Substitutions in a nanobody designed against bacterial ferritin

Target, bacterial ferritin: MIASGIVQKLNAQMNQEFYTSNLYLQLSQRCSENSLNGTALFLRHQAQNTVTQMMRMYEYIKQSGATPVLQEQHARCGEFSTLEDLFEQTVSDYQKRINALTSLTEDAQAANDKSTINFLKRYRKEEIVDGTLLQIILDEVRSAKKAGINMQQTDHYLVGVIDRYH

Starting nanobody: QVQLQESGGGLVQAGGSLRLSCAKSGRDLGRNAMGWFRQAPGKEREFVAAIGLLLGITNYADSVKGRFTILRDKGMNTAYLQMNSLEPEDTAVYYCAAGRLAGKKAEEYDFWGQGTQVTVSS

Computed backbone of the complex, before any changes:
């Protein structure tokens, strides 16, 4: 039997993934409107990854005998002034998700909940892969800014980035 | 810890070409920029070129723009410096460096290779 406090945090994590997917899609649409098609495509791909992670959490909560609870999501305008600002937002969002996951893992450890610990270990591994990619892109976007490369030129480098990252 | 190994240096006639290679041991996800610096006798080490290993965004010193091309491999662990139209003034020890950002300042790089000599004769 899984502790109710752990179930609450599992649900919170699932809904954070849902929020992240919506954030990425809003930023992607804004990128498309500004002819930043490399970034737009990248963010659509990342949104799919976050839905996959959301569904992994959903299935685990259900398998544990608890009820997954999806929360209402409100539309927000994906605002950014530069690609640096955009990727700072995505890294900031990742940091929130990984911090919450760390806290959840600590609770599972304190409860000696081995099933949840093992699940969260695999779950965390996937989160870190995507979060690390975001940080590397942010670093290279910052390098481009220092080199005087404009936003449209920087966007071109994002074409095919998923295939290059392993 | 990241280790860097340069290769490809040597003697070449003015107007000739060389390709330098730098291999980074292991993958360090926190240091995804590689650069080339050079130091002529009696001079300070100066920036040549840098590249981000994931996106491939490049940065060049004005003195080498149009003549040198920095490249990276698919595996994100090797950078190349293709040097064309070499001049005697390009004679130096060339150092590979790795860091977080592909900047122009040596202080921005955490790890350095041993250097490889490039000599351009008249």
């Amino acid at each position: 039997m899984i502790a109710s406090g752990i179930v609450q945090k599992l649900n919170a994590q699932m809904n954070q993934e849902f929020y992240t997917s919506n954030l990425y899609l809003q930023l992607s649409q804004r990128c498309s409107e500004n002819s930043l098609n490399g970034t737009a495509l990248f963010l659509r791909h990342q949104a799919q990854n976050t839905v996959t992670q959301m569904m992994r959490m959903y299935e685990y909560i259900k398998q544990s005998g608890a009820t997954p609870v999806l929360q209402e999501q409100h539309a927000r305008c994906g605002e950014f002034s530069t690609l640096e600002d955009l990727f700072e937002q995505t890294v900031s969002d990742y940091q929130k998700r990984i911090n919450a996951l760390t806290s959840l893992t600590e609770d599972a450890q304190a409860a000696n909940d081995k099933s949840t610990i093992n699940f969260l270990k695999r779950y965390r591994k996937e989160e870190i892969v995507d979060g690390t990619l975001l940080q590397i892109i942010l670093d290279e976007v910052r390098s481009a800014k220092k080199a005087g490369i404009n936003m449209q030129q920087t966007d071109h480098y994002l074409v095919g980035v998923i295939d290059r990252y392993h | 810890q990241v280790q860097l190994q340069e290769s490809g240096g040597g003697l070449v006639q003015a107007g000739g070409s060389l390709r330098l290679s730098c291999a980074k041991s292991g993958r360090d996800l926190g240091r995804n920029a590689m650069g080339w610096f050079r130091q002529a006798p009696g001079k300070e080490r100066e920036f040549v070129a840098a590249i981000g290993l994931l996106l491939g965004i490049t940065n060049y010193a004005d003195s080498v723009k149009g003549r040198f091309t920095i490249l990276r491999d698919k595996g994100m662990n090797t950078a190349y410096l293709q040097m064309n139209s070499l001049e005697p003034e390009d004679t130096a020890v060339y150092y590979c460096a790795a860091g977080r950002l592909a900047g122009k300042k040596a202080e921005e790089y955490d790890f350095w290779g041993q250097g490889t000599q490039v000599t351009v004769s008249s």

The site is a largely helical surface on which Asp139 and Glu140 lie beside a nonpolar patch that includes Ile136, Tyr157, Leu158 and Val161. The nanobody's CDR2 lays Leu54 and Leu55 on this patch and hydrogen bonds to Glu140 through its backbone. CDR1 contacts Thr132 and Ile136, while CDR3 forms salt bridges with Asp139 and Lys146.

Numbering is sequential along each chain; residues cited up to 108 are the binder's, and those from 132 onward are the target's. No binding measurements enter this account, and every structure and outcome is a prediction. Each mutant derives from the template, the best design up to that point.

1. With tyrosine in place of Leu54 and leucine in place of Asn59, the mutant is far inferior by the score. Tyr54 reaches Leu133 and Ile137 but no longer packs against Arg164, and Leu59 meets Ala147. Leu29 loses Thr132 and Ile57 loses Ala144, suggesting that the altered CDR2 disturbs the surrounding fit.

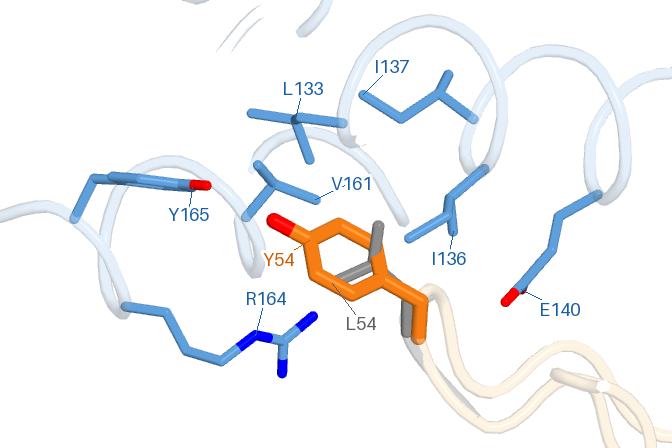
Tyrosine (orange) in place of Leu54 (gray), with target residues including Ile136, Arg164 and Tyr165 in blue. Only one of the repeated predictions is pictured each time, with dashes for its possible hydrogen bonds; the text counts only contacts that most of the models share.

2. Tyrosine in place of Arg27, with tryptophan in place of Arg100, gives a markedly inferior mutant. Position 27 in CDR1 gives up only marginal contacts. In CDR3, Trp100 merely grazes Asp139 and cannot reproduce arginine's salt bridge to it, which is plausibly the costlier loss.

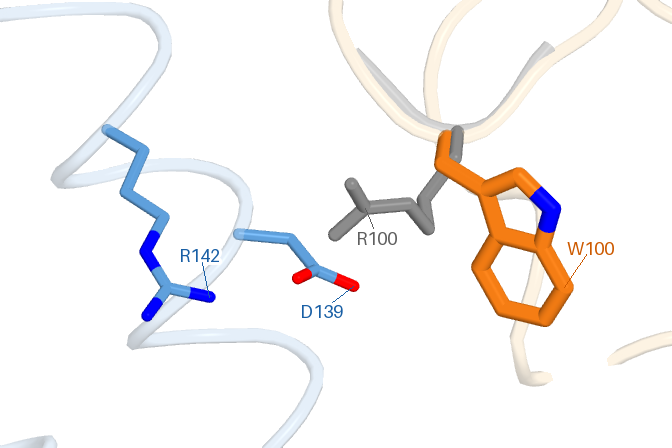
Tryptophan in place of Arg100, with target Asp139 and Arg142.

3. Phenylalanine in place of Leu53 and valine in place of Leu55 score far below the template. Both original CDR2 residues bond to Glu140 through the backbone, and Leu55 covers Tyr157, Leu158 and Val161. Valine may be too short for that patch, but the mutant cannot be placed reliably enough to tell.

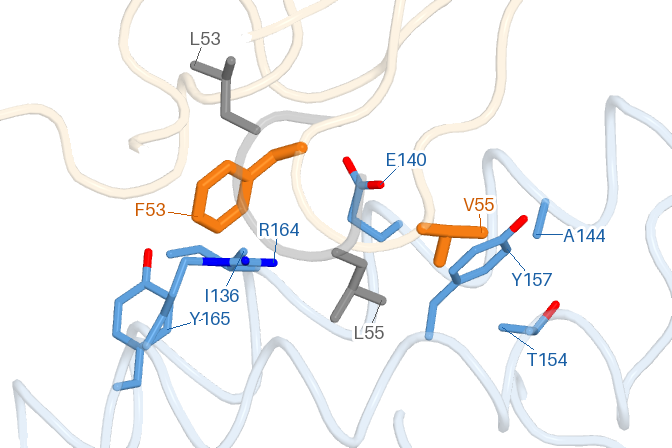
Valine in place of Leu55 and phenylalanine in place of Leu53, with target Ile136, Glu140 and Tyr157.

4. The mutant carrying proline in place of Leu29 and tyrosine in place of Leu55 is greatly inferior. In the template, these leucines contact Thr132 and the nonpolar patch, respectively. Proline could distort CDR1, or the tyrosine hydroxyl could resist burial; without a dependable model of the complex, both ideas remain conjecture.

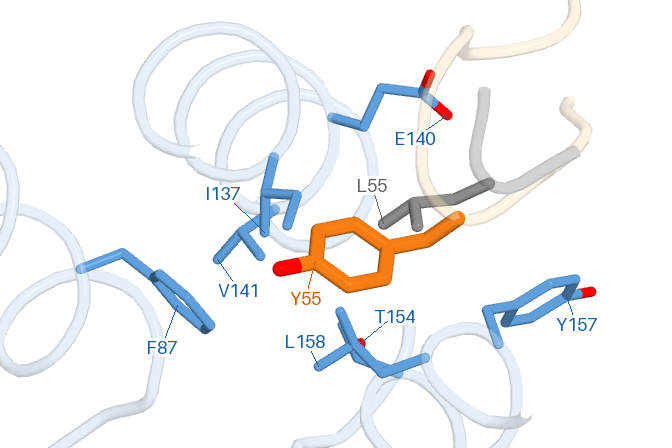
Tyrosine in place of Leu55, overlaid on the template's pose, with target Glu140, Tyr157 and Leu158.

5. Lysine in place of Leu53 and serine in place of Gly56 prove far inferior by the score. Both positions adjoin Glu140 in the template, yet adding a positive charge nearby brings no evident benefit in this pairing. The mutant's orientation is uncertain, so contacts offer no explanation.

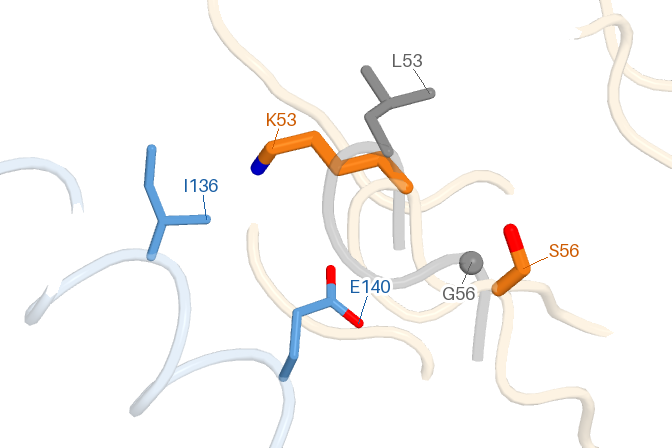
Lysine in place of Leu53 and serine in place of Gly56, with target Ile136 and Glu140.

6. A much inferior mutant results from tryptophan in place of Asn32 and tyrosine in place of Leu101. Trp32 in CDR1 loses the asparagine's contact with Ile136, while Tyr101 in CDR3 stays on Asp139. Arg31 gains Tyr165, but Leu29 leaves Thr132 and Arg100 stops packing against Asp139. The added bulk appears to be poorly accommodated.

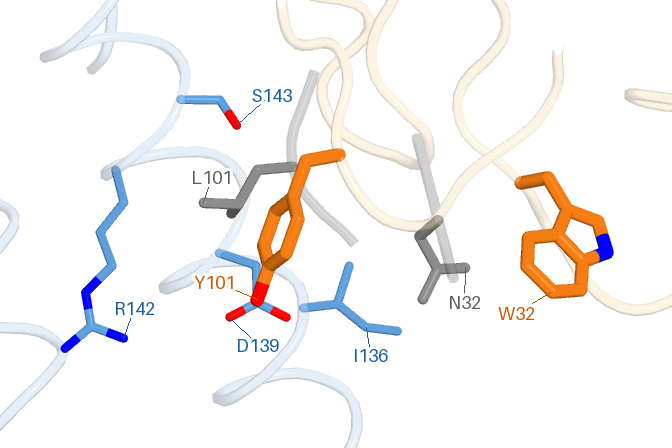
Tyrosine in place of Leu101 and tryptophan in place of Asn32, with target Ile136 and Asp139.

7. With asparagine in place of Arg27 and tyrosine in place of Ile57, the design is far inferior. Asn27 has no stable partner. Tyr57 retains Ala144 and Tyr157, adds Glu140 and Ile149, and hydrogen bonds to Ser143, while Leu55 loses Val161. These mostly added contacts do not readily explain the decline.

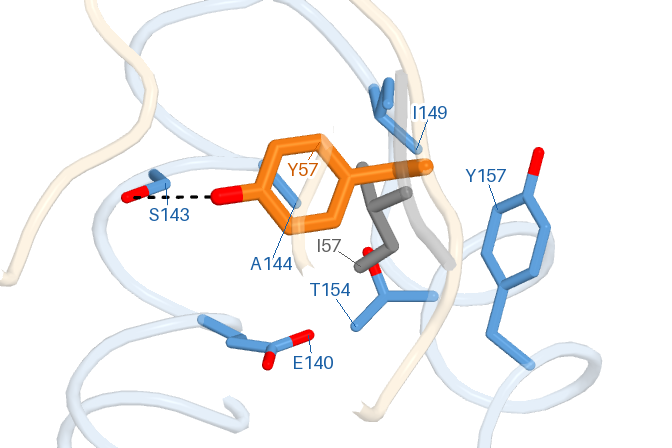
Tyrosine in place of Ile57, with target Glu140, Ser143, Ala144 and Tyr157.

8. Alanine in place of Gly52 and valine in place of Leu101 make the mutant superior by the score. Ala52 in CDR2 rests against Glu140, which glycine only brushes. Whereas Leu101 packs against Asp139 alone, Val101 also meets Arg142, Ser143 and Lys146. Asn59 gains packing with Ala147, and Glu108 with Lys146. The compact valine may let CDR3 sit closer, although neither substitution is tested alone. Both enter the template.

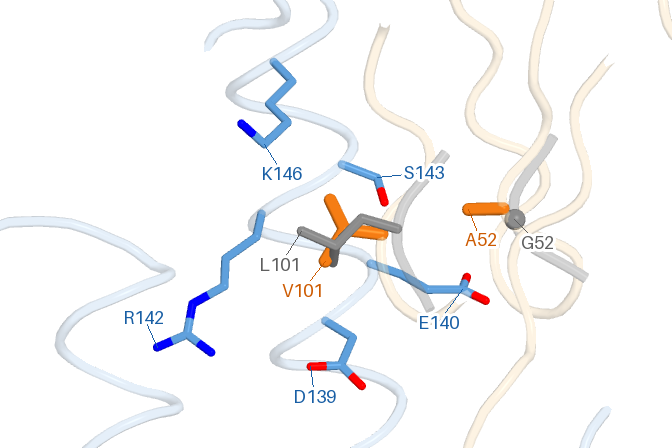
Valine in place of Leu101 and alanine in place of Gly52, with target Asp139, Glu140, Ser143 and Lys146.

9. The mutant with leucine in place of Gly30 and phenylalanine in place of Leu55 is superior to the template. Leu30 gives CDR1 a contact with Gln135, where glycine hardly reaches the target. Phe55 keeps the backbone bond to Glu140 and packing with Tyr157 and Leu158, but not Val161. Leu54 trades its Arg164 contacts for packing on Glu140, which Ala52 relinquishes. Added nonpolar surface at either position may account for the gain, and both substitutions are carried forward.

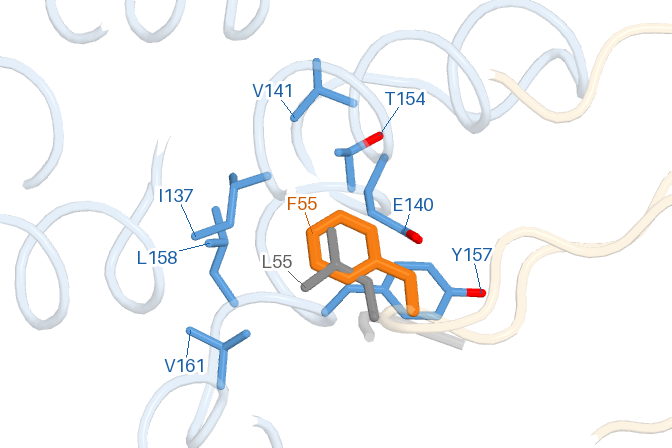
Phenylalanine in place of Leu55, with target Glu140, Tyr157, Leu158 and Val161.

10. Asparagine in place of Phe55, together with histidine in place of Asn59, is far inferior by the score. Asn55 hydrogen bonds to Glu140 but abandons Tyr157 and Leu158, while His59 keeps Ala147 and adds Lys146. Leu53 loses its bond to Glu140, and Asn32 and Leu54 both leave Ile136. A small polar residue at 55 probably anchors CDR2 poorly.

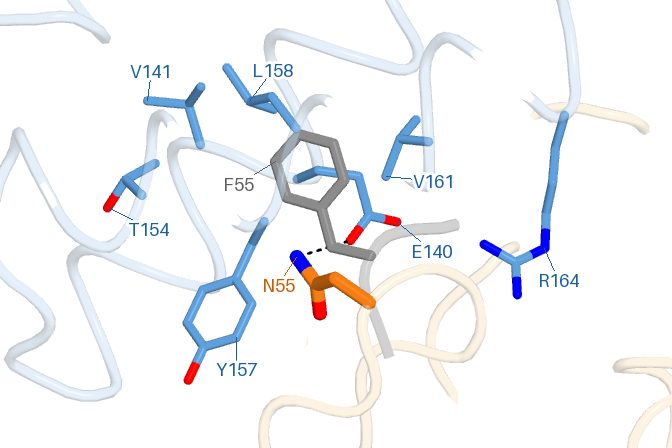
Asparagine in place of Phe55, with target Glu140, Tyr157 and Leu158.

11. Tyrosine in place of Ile57 and leucine in place of Gly103 yield a greatly inferior design. Tyr57 adds hydrogen bonds to Ser143 and the Ala144 backbone, and Leu103 reaches Lys146 and Ala147. However, Arg100 and Val101 both lose packing with Asp139, as does Leu54 with Glu140. The larger side chains may gain peripheral contacts at the expense of central ones.

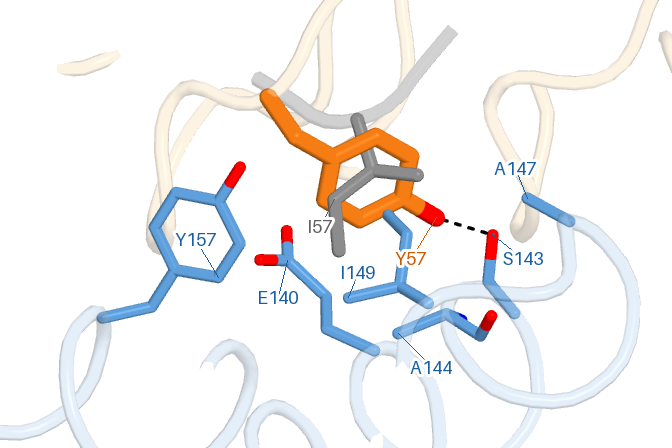
Tyrosine in place of Ile57, with target Ser143, Ala144, Ile149 and Tyr157.

12. With glycine in place of Ala52 and methionine in place of Phe55, the mutant is about level with the template, which is retained. Gly52 only skims Glu140. Met55 preserves the phenylalanine's contacts and adds Ile137, Leu54 regains Arg164, and a backbone bond to Glu140 passes from Leu53 to Gly56. In this combination, neither the methyl at 52 nor the ring at 55 seems essential.

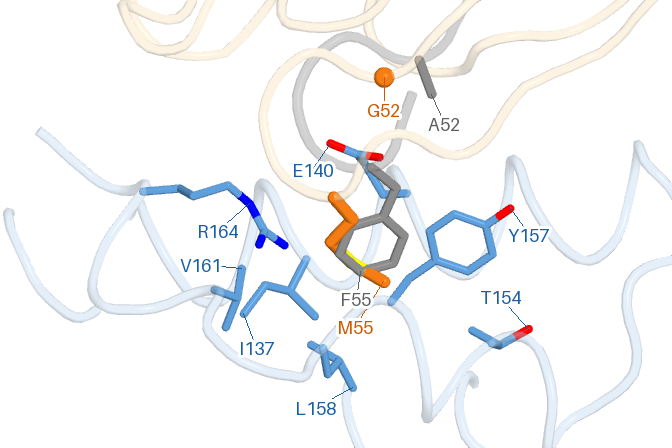
Methionine in place of Phe55 and glycine in place of Ala52, with target Ile137, Glu140 and Tyr157.

13. Histidine in place of both Phe55 and Gly56 leaves the mutant far inferior. His55 bonds to Glu140 and contacts Tyr157 and Val161 but loses Leu158; His56 finds no lasting partner. As in mutant 10, Asn32 and Leu54 leave Ile136 and Leu53 loses Glu140. This recurrence suggests that polarity at 55 unsettles the interface, though removing the flexible glycine may also matter.

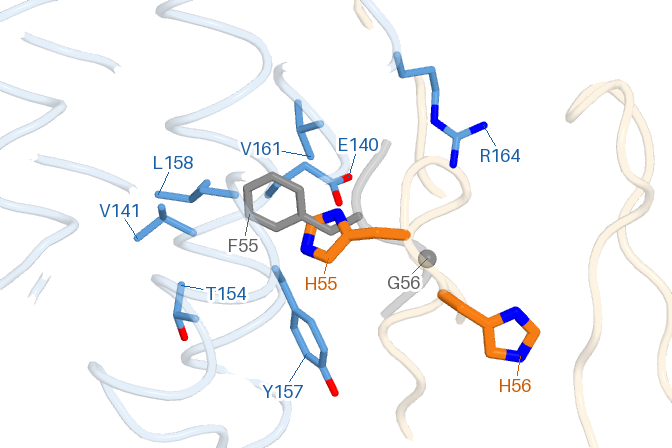
Histidines in place of Phe55 and Gly56, with target Glu140, Tyr157, Leu158 and Val161.

14. Leucine in place of Asn32 and serine in place of Arg100 are together inferior by the score. Leu32 still contacts Ile136 and Ser100 still contacts Asp139, but the salt bridge disappears and Leu29 leaves Thr132. Taken with mutant 2, this suggests that the positive charge at 100 is useful.

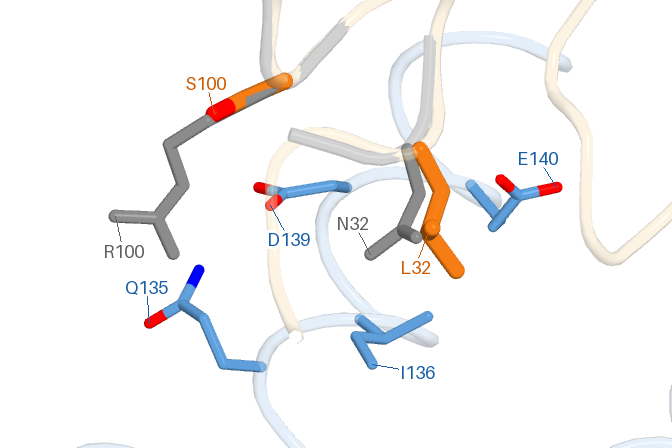
Serine in place of Arg100 and leucine in place of Asn32, with target Ile136 and Asp139.

15. The mutant bearing tyrosine in place of Leu53 and arginine in place of Ile57 is far inferior. In the template, the Leu53 backbone bonds to Glu140, and Ile57 lies among Ala144, Ile149 and Tyr157. That nonpolar setting may disfavor arginine, but no reliable arrangement of the complex emerges to support the inference.

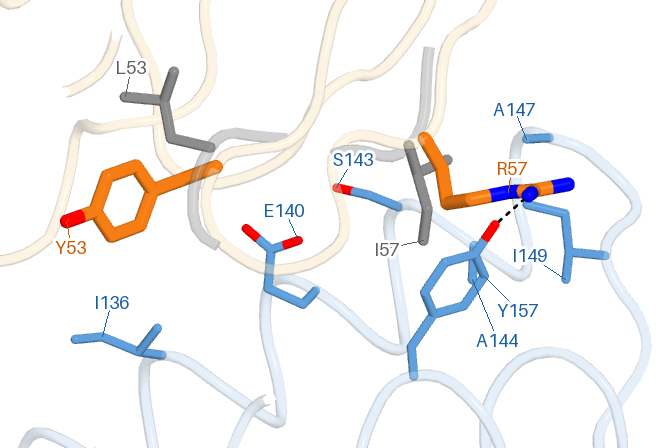
Arginine in place of Ile57 and tyrosine in place of Leu53, with target Glu140, Ala144, Ile149 and Tyr157.

The best design overall is mutant 9: QVQLQESGGGLVQAGGSLRLSCAKSGRDLLRNAMGWFRQAPGKEREFVAAIALLFGITNYADSVKGRFTILRDKGMNTAYLQMNSLEPEDTAVYYCAAGRVAGKKAEEYDFWGQGTQVTVSS

It carries leucine in place of Gly30, alanine in place of Gly52, phenylalanine in place of Leu55 and valine in place of Leu101. It is far superior to the starting nanobody by the score, and its interface is predicted with confidence.

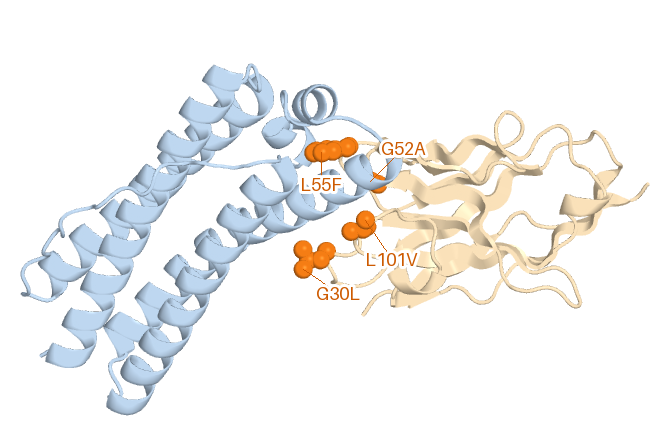
The final complex, with ferritin in pale blue, the nanobody in pale orange and the substituted side chains as orange spheres.

Against this target, the predictions favor a CDR2 whose backbone at 53 to 55 hydrogen bonds to Glu140 while nonpolar side chains cover the adjoining patch: leucine at 54, phenylalanine or methionine at 55, and isoleucine at 57. In CDR3 they favor Arg100 opposite Asp139 and a compact valine at 101, alongside the unaltered bonds from Ala102 to Ser143 and Glu108 to Lys146. Leu29, Leu30 and Asn32 supply the CDR1 packing. With the caveat that every substitution is assessed in a pair, the predictions disfavor polar residues at 55, loss of the charge at 100, replacement of Leu53 or Gly56, and large aromatic residues at 32, 54, 57 or 101, even where these add contacts.